The target was a tail fiber assembly protein.

Target sequence: MVKYEKWVWTNGAALNEKQVVVNIDCGNVSWYDLMDELDKQPDRWVVCVAPEGYITWATSGPVSGVYAPSEGHTVIVTDDVPFQEGDVLRNFEWTGATFLRKEEPKPVVRTKEDIMADLLKLQEELKAM

Starting minibinder sequence: GNQIIINFLPEEDEAELIFLLGADGEFEMSKRVPLSELSMEVVQETHKEMQESEEYKEYLKNN

All structures and binding changes described here were predicted computationally, not observed experimentally.

## Variant 1: Q3R+H47Q

In the starting binder, the initial reference, Gln3 in strand 1 grazed target Tyr32, and His47 in helix 1 lay against target Trp9. The Q3R+H47Q variant was predicted to bind more strongly and became the reference. Arg3 packed against target Tyr32, while Gln47 kept Trp9, reached Tyr67 and hydrogen-bonded to the Ala68 backbone. Either replacement could have supplied the gain.

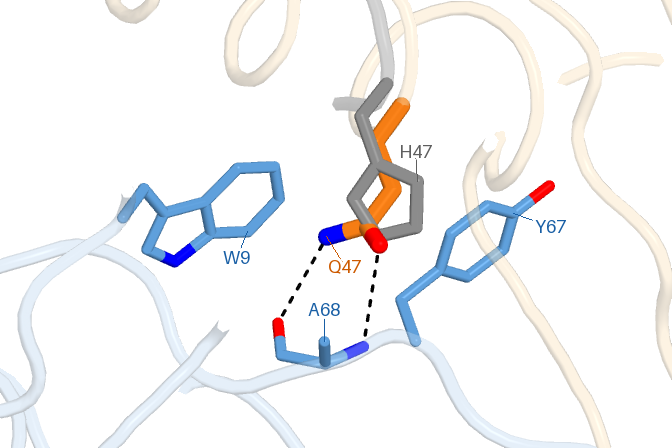
H47Q with target Trp9, Tyr67 and Ala68, showing the old side chain in gray, the new one in orange and target residues in blue. In every panel, a dashed line is a polar contact in that particular model; a bond that most other predictions lack is treated as absent in the text.

## Variant 2: A23S+Q47F

The backbone of binder loop residue Ala23 bonded to target Ser64, and Gln47 engaged target Trp9, Tyr67 and Ala68. Predicted binding after A23S+Q47F deteriorated sharply. Ser23 made no lasting contact, and Phe47 retained only target Trp9. A phenyl ring cannot reproduce the amide's hydrogen bond, which probably contributed.

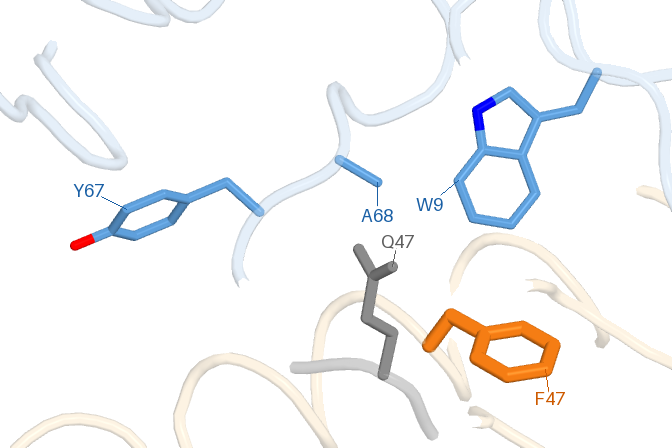
Q47F with target Trp9, Tyr67 and Ala68.

## Variant 3: F8Q+G22R

Binder Phe8 in strand 1 rested on target Lys18 and Val20, and loop residue Gly22 shared a backbone hydrogen bond with target Ser64. F8Q+G22R produced weaker computed binding. Gln8 kept a backbone bond to target Lys18 but lost the packing, and Arg22 had no stable partner. Either loss might explain the decline.

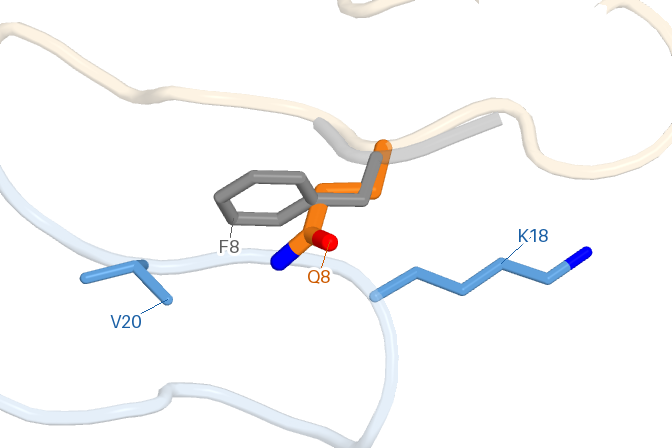
F8Q with target Lys18 and Val20.

## Variant 4: E11D

Glu11, in a binder loop, only brushed target Lys18. The binder carrying E11D matched the reference in predicted binding and was not kept. The shorter Asp11 made no persistent contact, suggesting that the original one mattered little.

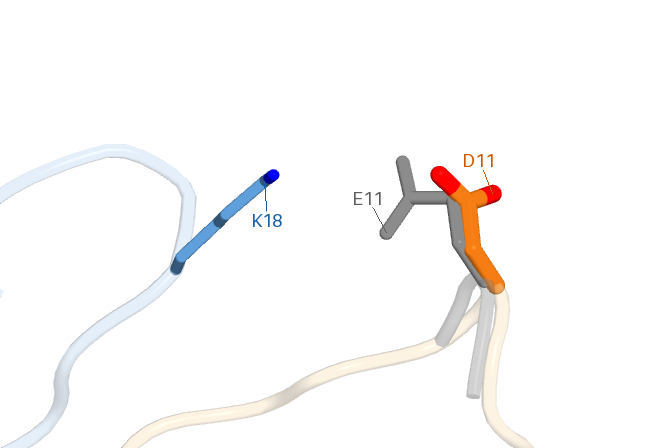
E11D with target Lys18.

## Variant 5: F8Y

F8Y added a hydroxyl to the binder ring that covered target Lys18 and Val20. Once it was made, the modelled interaction was strengthened, and this variant became the reference. Tyr8 preserved the packing and the backbone bond to target Lys18. No hydrogen bond to the target emerged for the hydroxyl, so the local contacts did not explain the gain.

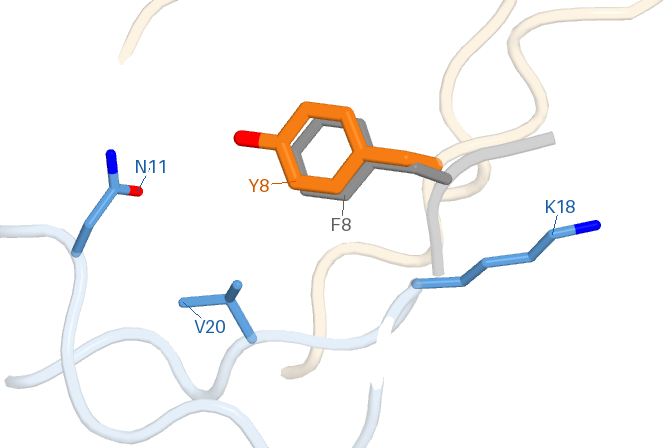
F8Y with target Asn11, Lys18 and Val20.

## Variant 6: M50F+Q51M

In binder helix 1, Met50 had no consistent target contact, and Gln51 lay against target Tyr67. In the presence of M50F+Q51M, predicted binding appeared unaffected, and the reference was retained. Both new side chains touched target Tyr67, so extra nonpolar surface there apparently offered no net benefit.

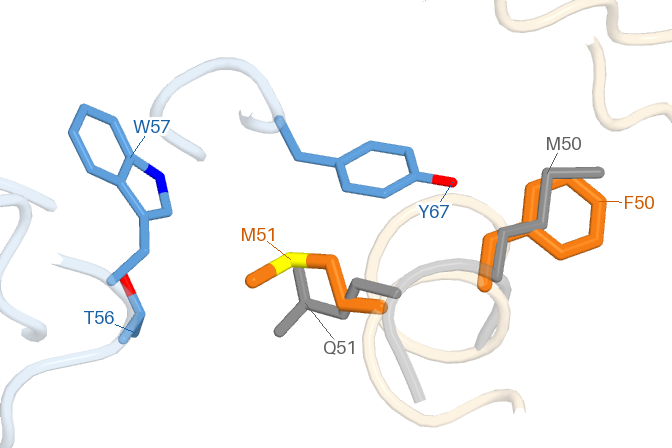
M50F+Q51M with target Thr56, Trp57 and Tyr67.

## Variant 7: Y59W+L60R

Tyr59 and Leu60, in binder helix 2, each grazed target Gly65. The Y59W+L60R variant was expected to show stronger binding and became the reference. Trp59 settled onto target Gly65, while Arg60 skimmed target Thr59, Pro62 and Ser64 through Val66. A broad indole may suit the exposed backbone at a glycine, and arginine a partly solvated edge, but their effects were not separated.

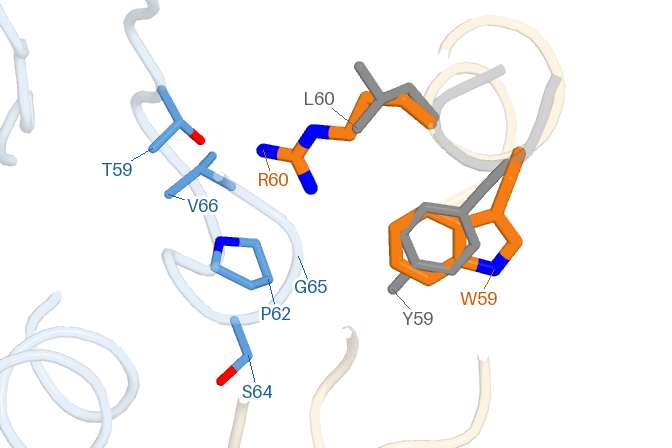
Y59W+L60R with target Thr59, Pro62, Ser64, Gly65 and Val66.

## Variant 8: Y56W+R60I

Binder Tyr56, in helix 2, touched target Tyr67 and hydrogen-bonded to the Gly65 backbone, in the loop that binder Arg60 skimmed. Computed binding after Y56W+R60I deteriorated greatly. Trp56 still met target Tyr67 and Ile60 packed against Gly65, but the bonds from binder positions 56 and 2 to Gly65 disappeared. Nonpolar packing was probably a poor substitute for them.

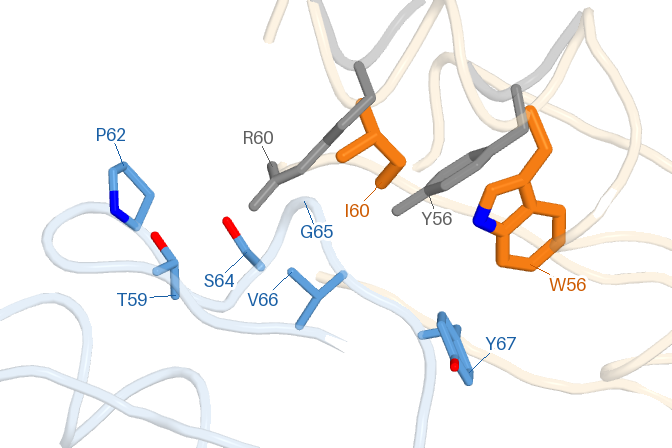
Y56W+R60I with target Thr59, Pro62, Ser64, Gly65, Val66 and Tyr67.

## Variant 9: I4F

Ile4, in binder strand 1, sat against target Trp9 and Val22, with its backbone bonded to Val22 and Tyr32. I4F produced weaker predicted binding. Phe4 kept these contacts and also reached target Ile24 and Ala68, although binder Asn2 lost its bond to target Gly65. The bulkier ring may have displaced its neighbors, but the contacts gave no clear explanation.

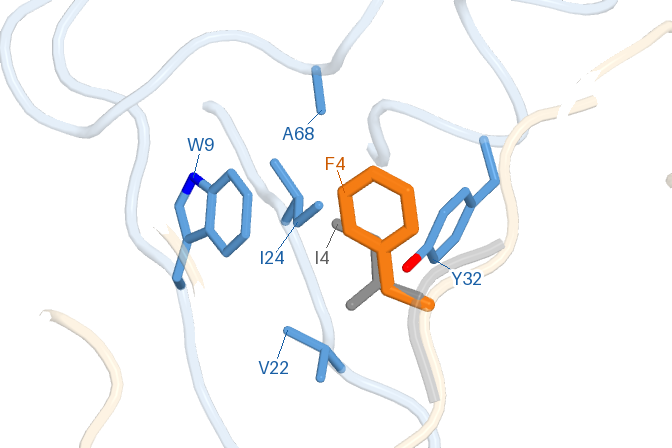
I4F with target Trp9, Val22, Ile24, Tyr32 and Ala68.

## Variant 10: Q47Y

Binder Gln47 fitted against target Trp9, Tyr67 and Ala68 and bonded to the Ala68 backbone. The binder carrying Q47Y underperformed the reference in modelled binding. Tyr47 lost that bond and the contact with target Tyr67. Histidine and phenylalanine had lacked both as well, suggesting that this site suited a flexible amide better than a ring.

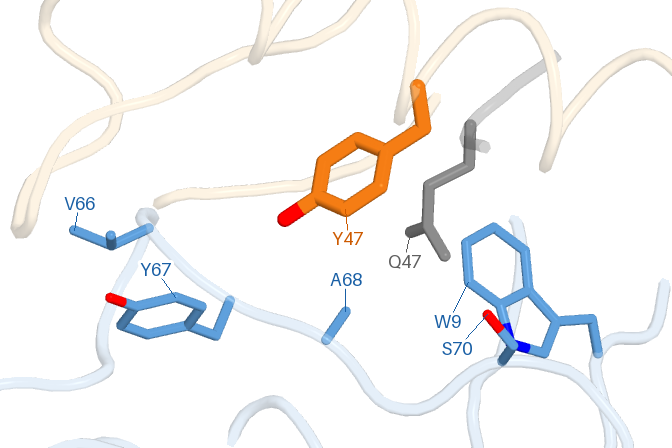
Q47Y with target Trp9, Val66, Tyr67, Ala68 and Ser70.

## Variant 11: I5R+L21P

Binder Ile5 in strand 1 contacted target Leu15 and Gln19, and Leu21 in strand 2 contacted target Tyr67. Once I5R+L21P was made, the predicted interaction was severely undermined. Arg5 kept only target Leu15, and Pro21 lost Tyr67. Proline lacks a backbone NH and may also have distorted the strand, although its effect was not isolated.

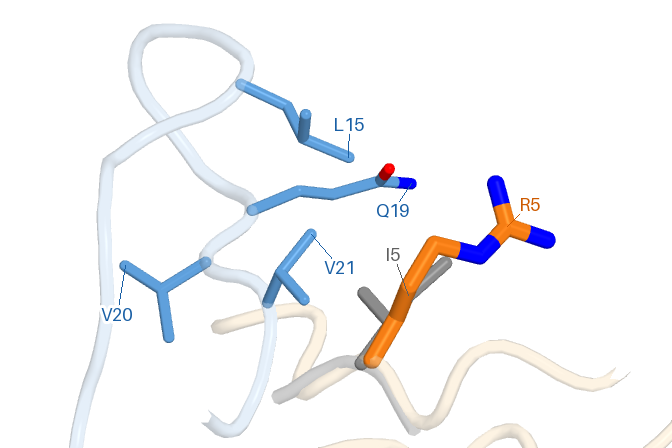
I5R with target Leu15, Gln19, Val20 and Val21.

## Variant 12: M40V+Q44L

In binder helix 1, Met40 spanned target Trp9, Thr10, Asn11 and Val22, while Gln44 touched target Trp9, Ser70 and Glu71 and bonded to the Glu71 backbone. With M40V+Q44L present, computed binding appeared greatly diminished. Val40 reached only target Trp9, and Leu44 kept the packing without the hydrogen bond. Both the shorter reach and the missing amide plausibly contributed.

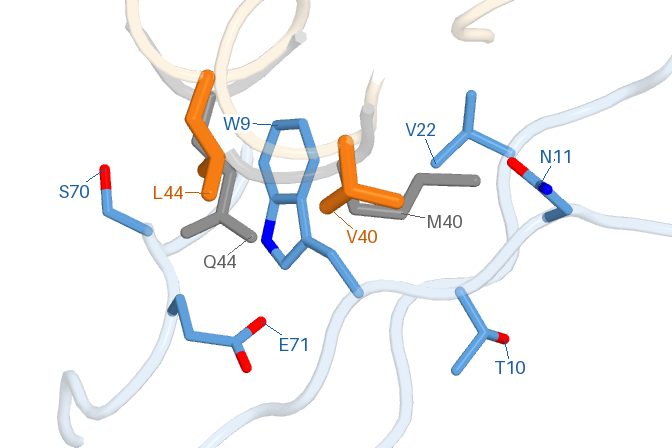
M40V+Q44L with target Trp9, Thr10, Asn11, Val22, Ser70 and Glu71.

## Variant 13: I6W+Q44W

Binder Ile6 in strand 1 paired with the backbone of target Val20 and touched Val22, while Gln44 engaged target Trp9, Ser70 and Glu71. The I6W+Q44W variant was predicted to bind more weakly. Trp6 shifted its packing from target Val22 to Val20 and hydrogen-bonded to Asn11, whereas Trp44 lost target Ser70 and the Glu71 bond. The losses apparently outweighed the new contacts.

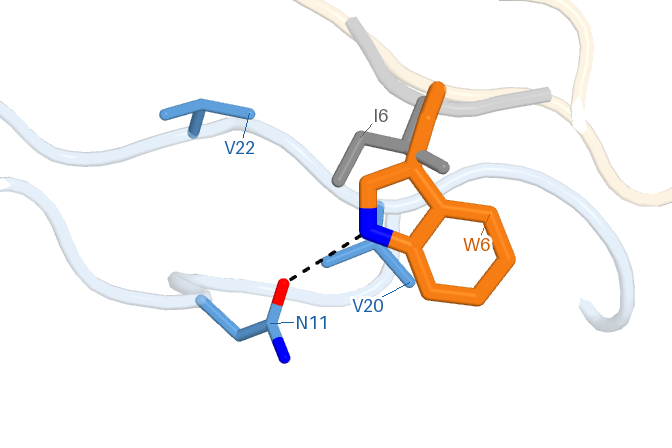
I6W with target Asn11, Val20 and Val22.

## Variant 14: N2V+Y8E

Binder loop residue Asn2 touched target Met35 and Ser64 and bonded to the backbone of Gly65 and Val66. Tyr8 covered target Lys18 and Val20. Modelled binding after N2V+Y8E deteriorated. Val2 kept the packing but neither bond, and Glu8 kept only its backbone bond to target Lys18. Removing the amide, the ring or both was the likely cause.

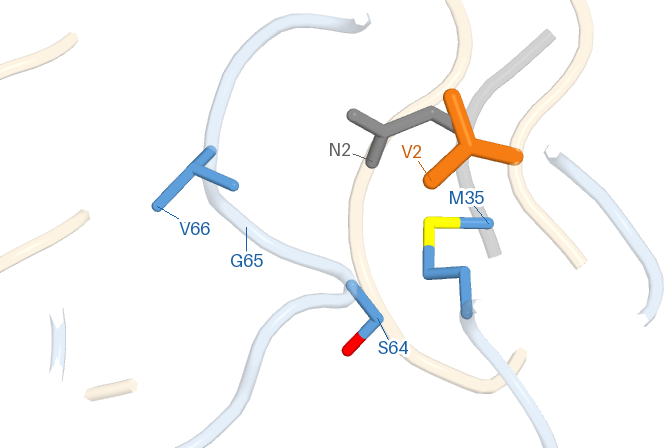
N2V with target Met35, Ser64, Gly65 and Val66.

## Variant 15: D13G

Asp13, in binder strand 2, had no sustained contact with the target. D13G left predicted binding essentially unaltered and was not carried forward. Gly13 made no stable contact either, consistent with a position outside the interface.

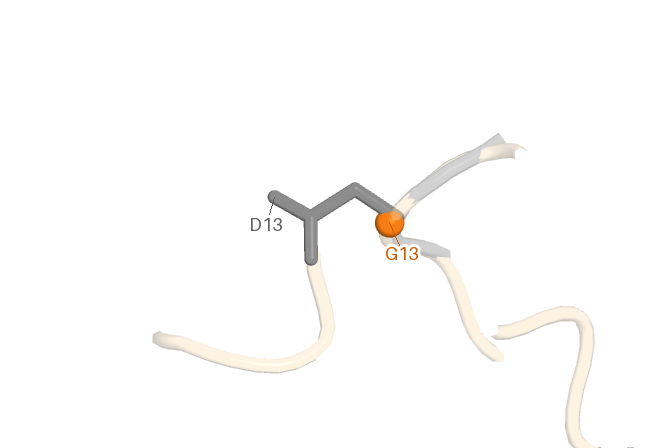
D13G, with no target residue near enough to be drawn.

## Variant 16: E26D+R60L

Binder Glu26 in strand 3 had no regular target partner, and Arg60 lightly touched target Thr59, Pro62 and Ser64 through Val66. The binder carrying E26D+R60L fell short of the reference in predicted binding. Asp26 remained unengaged, and Leu60 brushed only target Gly65. Arginine's loose contacts may therefore have been useful, although an indirect effect of E26D was not excluded.

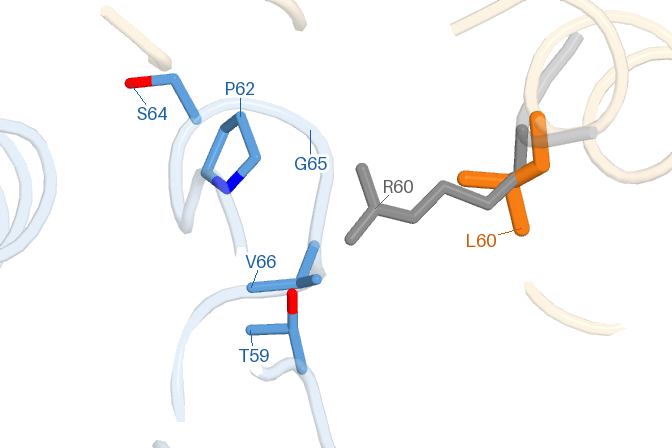
R60L with target Thr59, Pro62, Ser64, Gly65 and Val66.

## Final design and target preferences

Variant 7 was the best design overall. It carried Q3R+F8Y+H47Q+Y59W+L60R and was predicted to bind far more strongly than the starting binder.

Final sequence: GNRIIINYLPEEDEAELIFLLGADGEFEMSKRVPLSELSMEVVQETQKEMQESEEYKEWRKNN

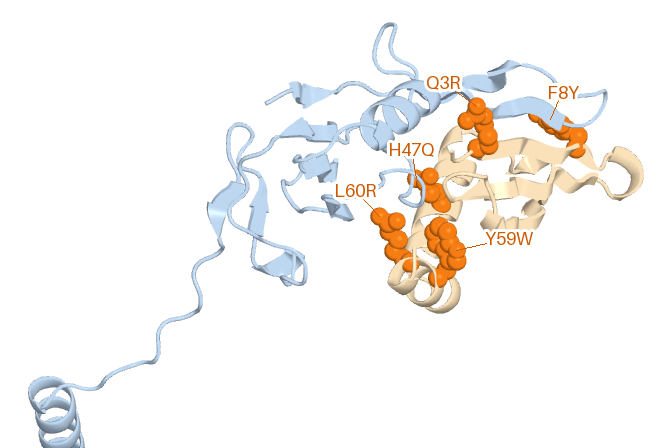
The final complex, with the target in pale blue, the binder in pale orange and side chains that differ from the start as orange spheres.

The predictions favored a binder strand whose positions 4, 6 and 8 paired with the backbone of target Val22, Val20 and Lys18. Position 4 preferred isoleucine to phenylalanine, and position 8 an aromatic ring, with tyrosine best. Variants with paired replacements also supported, less directly, nonpolar packing by binder Ile5, Ile6, Leu21 and the long Met40, with Arg3 on target Tyr32 and binder Trp59 and Arg60 beside target Gly65.

They also favored polar side chains that bonded to the backbone of the target loop: binder Asn2 and Tyr56 to target Gly65, Gln44 to target Glu71 and, most clearly, Gln47 to target Ala68. The changes to avoid, on these predictions, were exchanging those hydrogen-bonding groups for nonpolar or larger aromatic ones, enlarging binder position 4 and, more tentatively, removing the ring at 8, shortening 40 or placing proline at 21.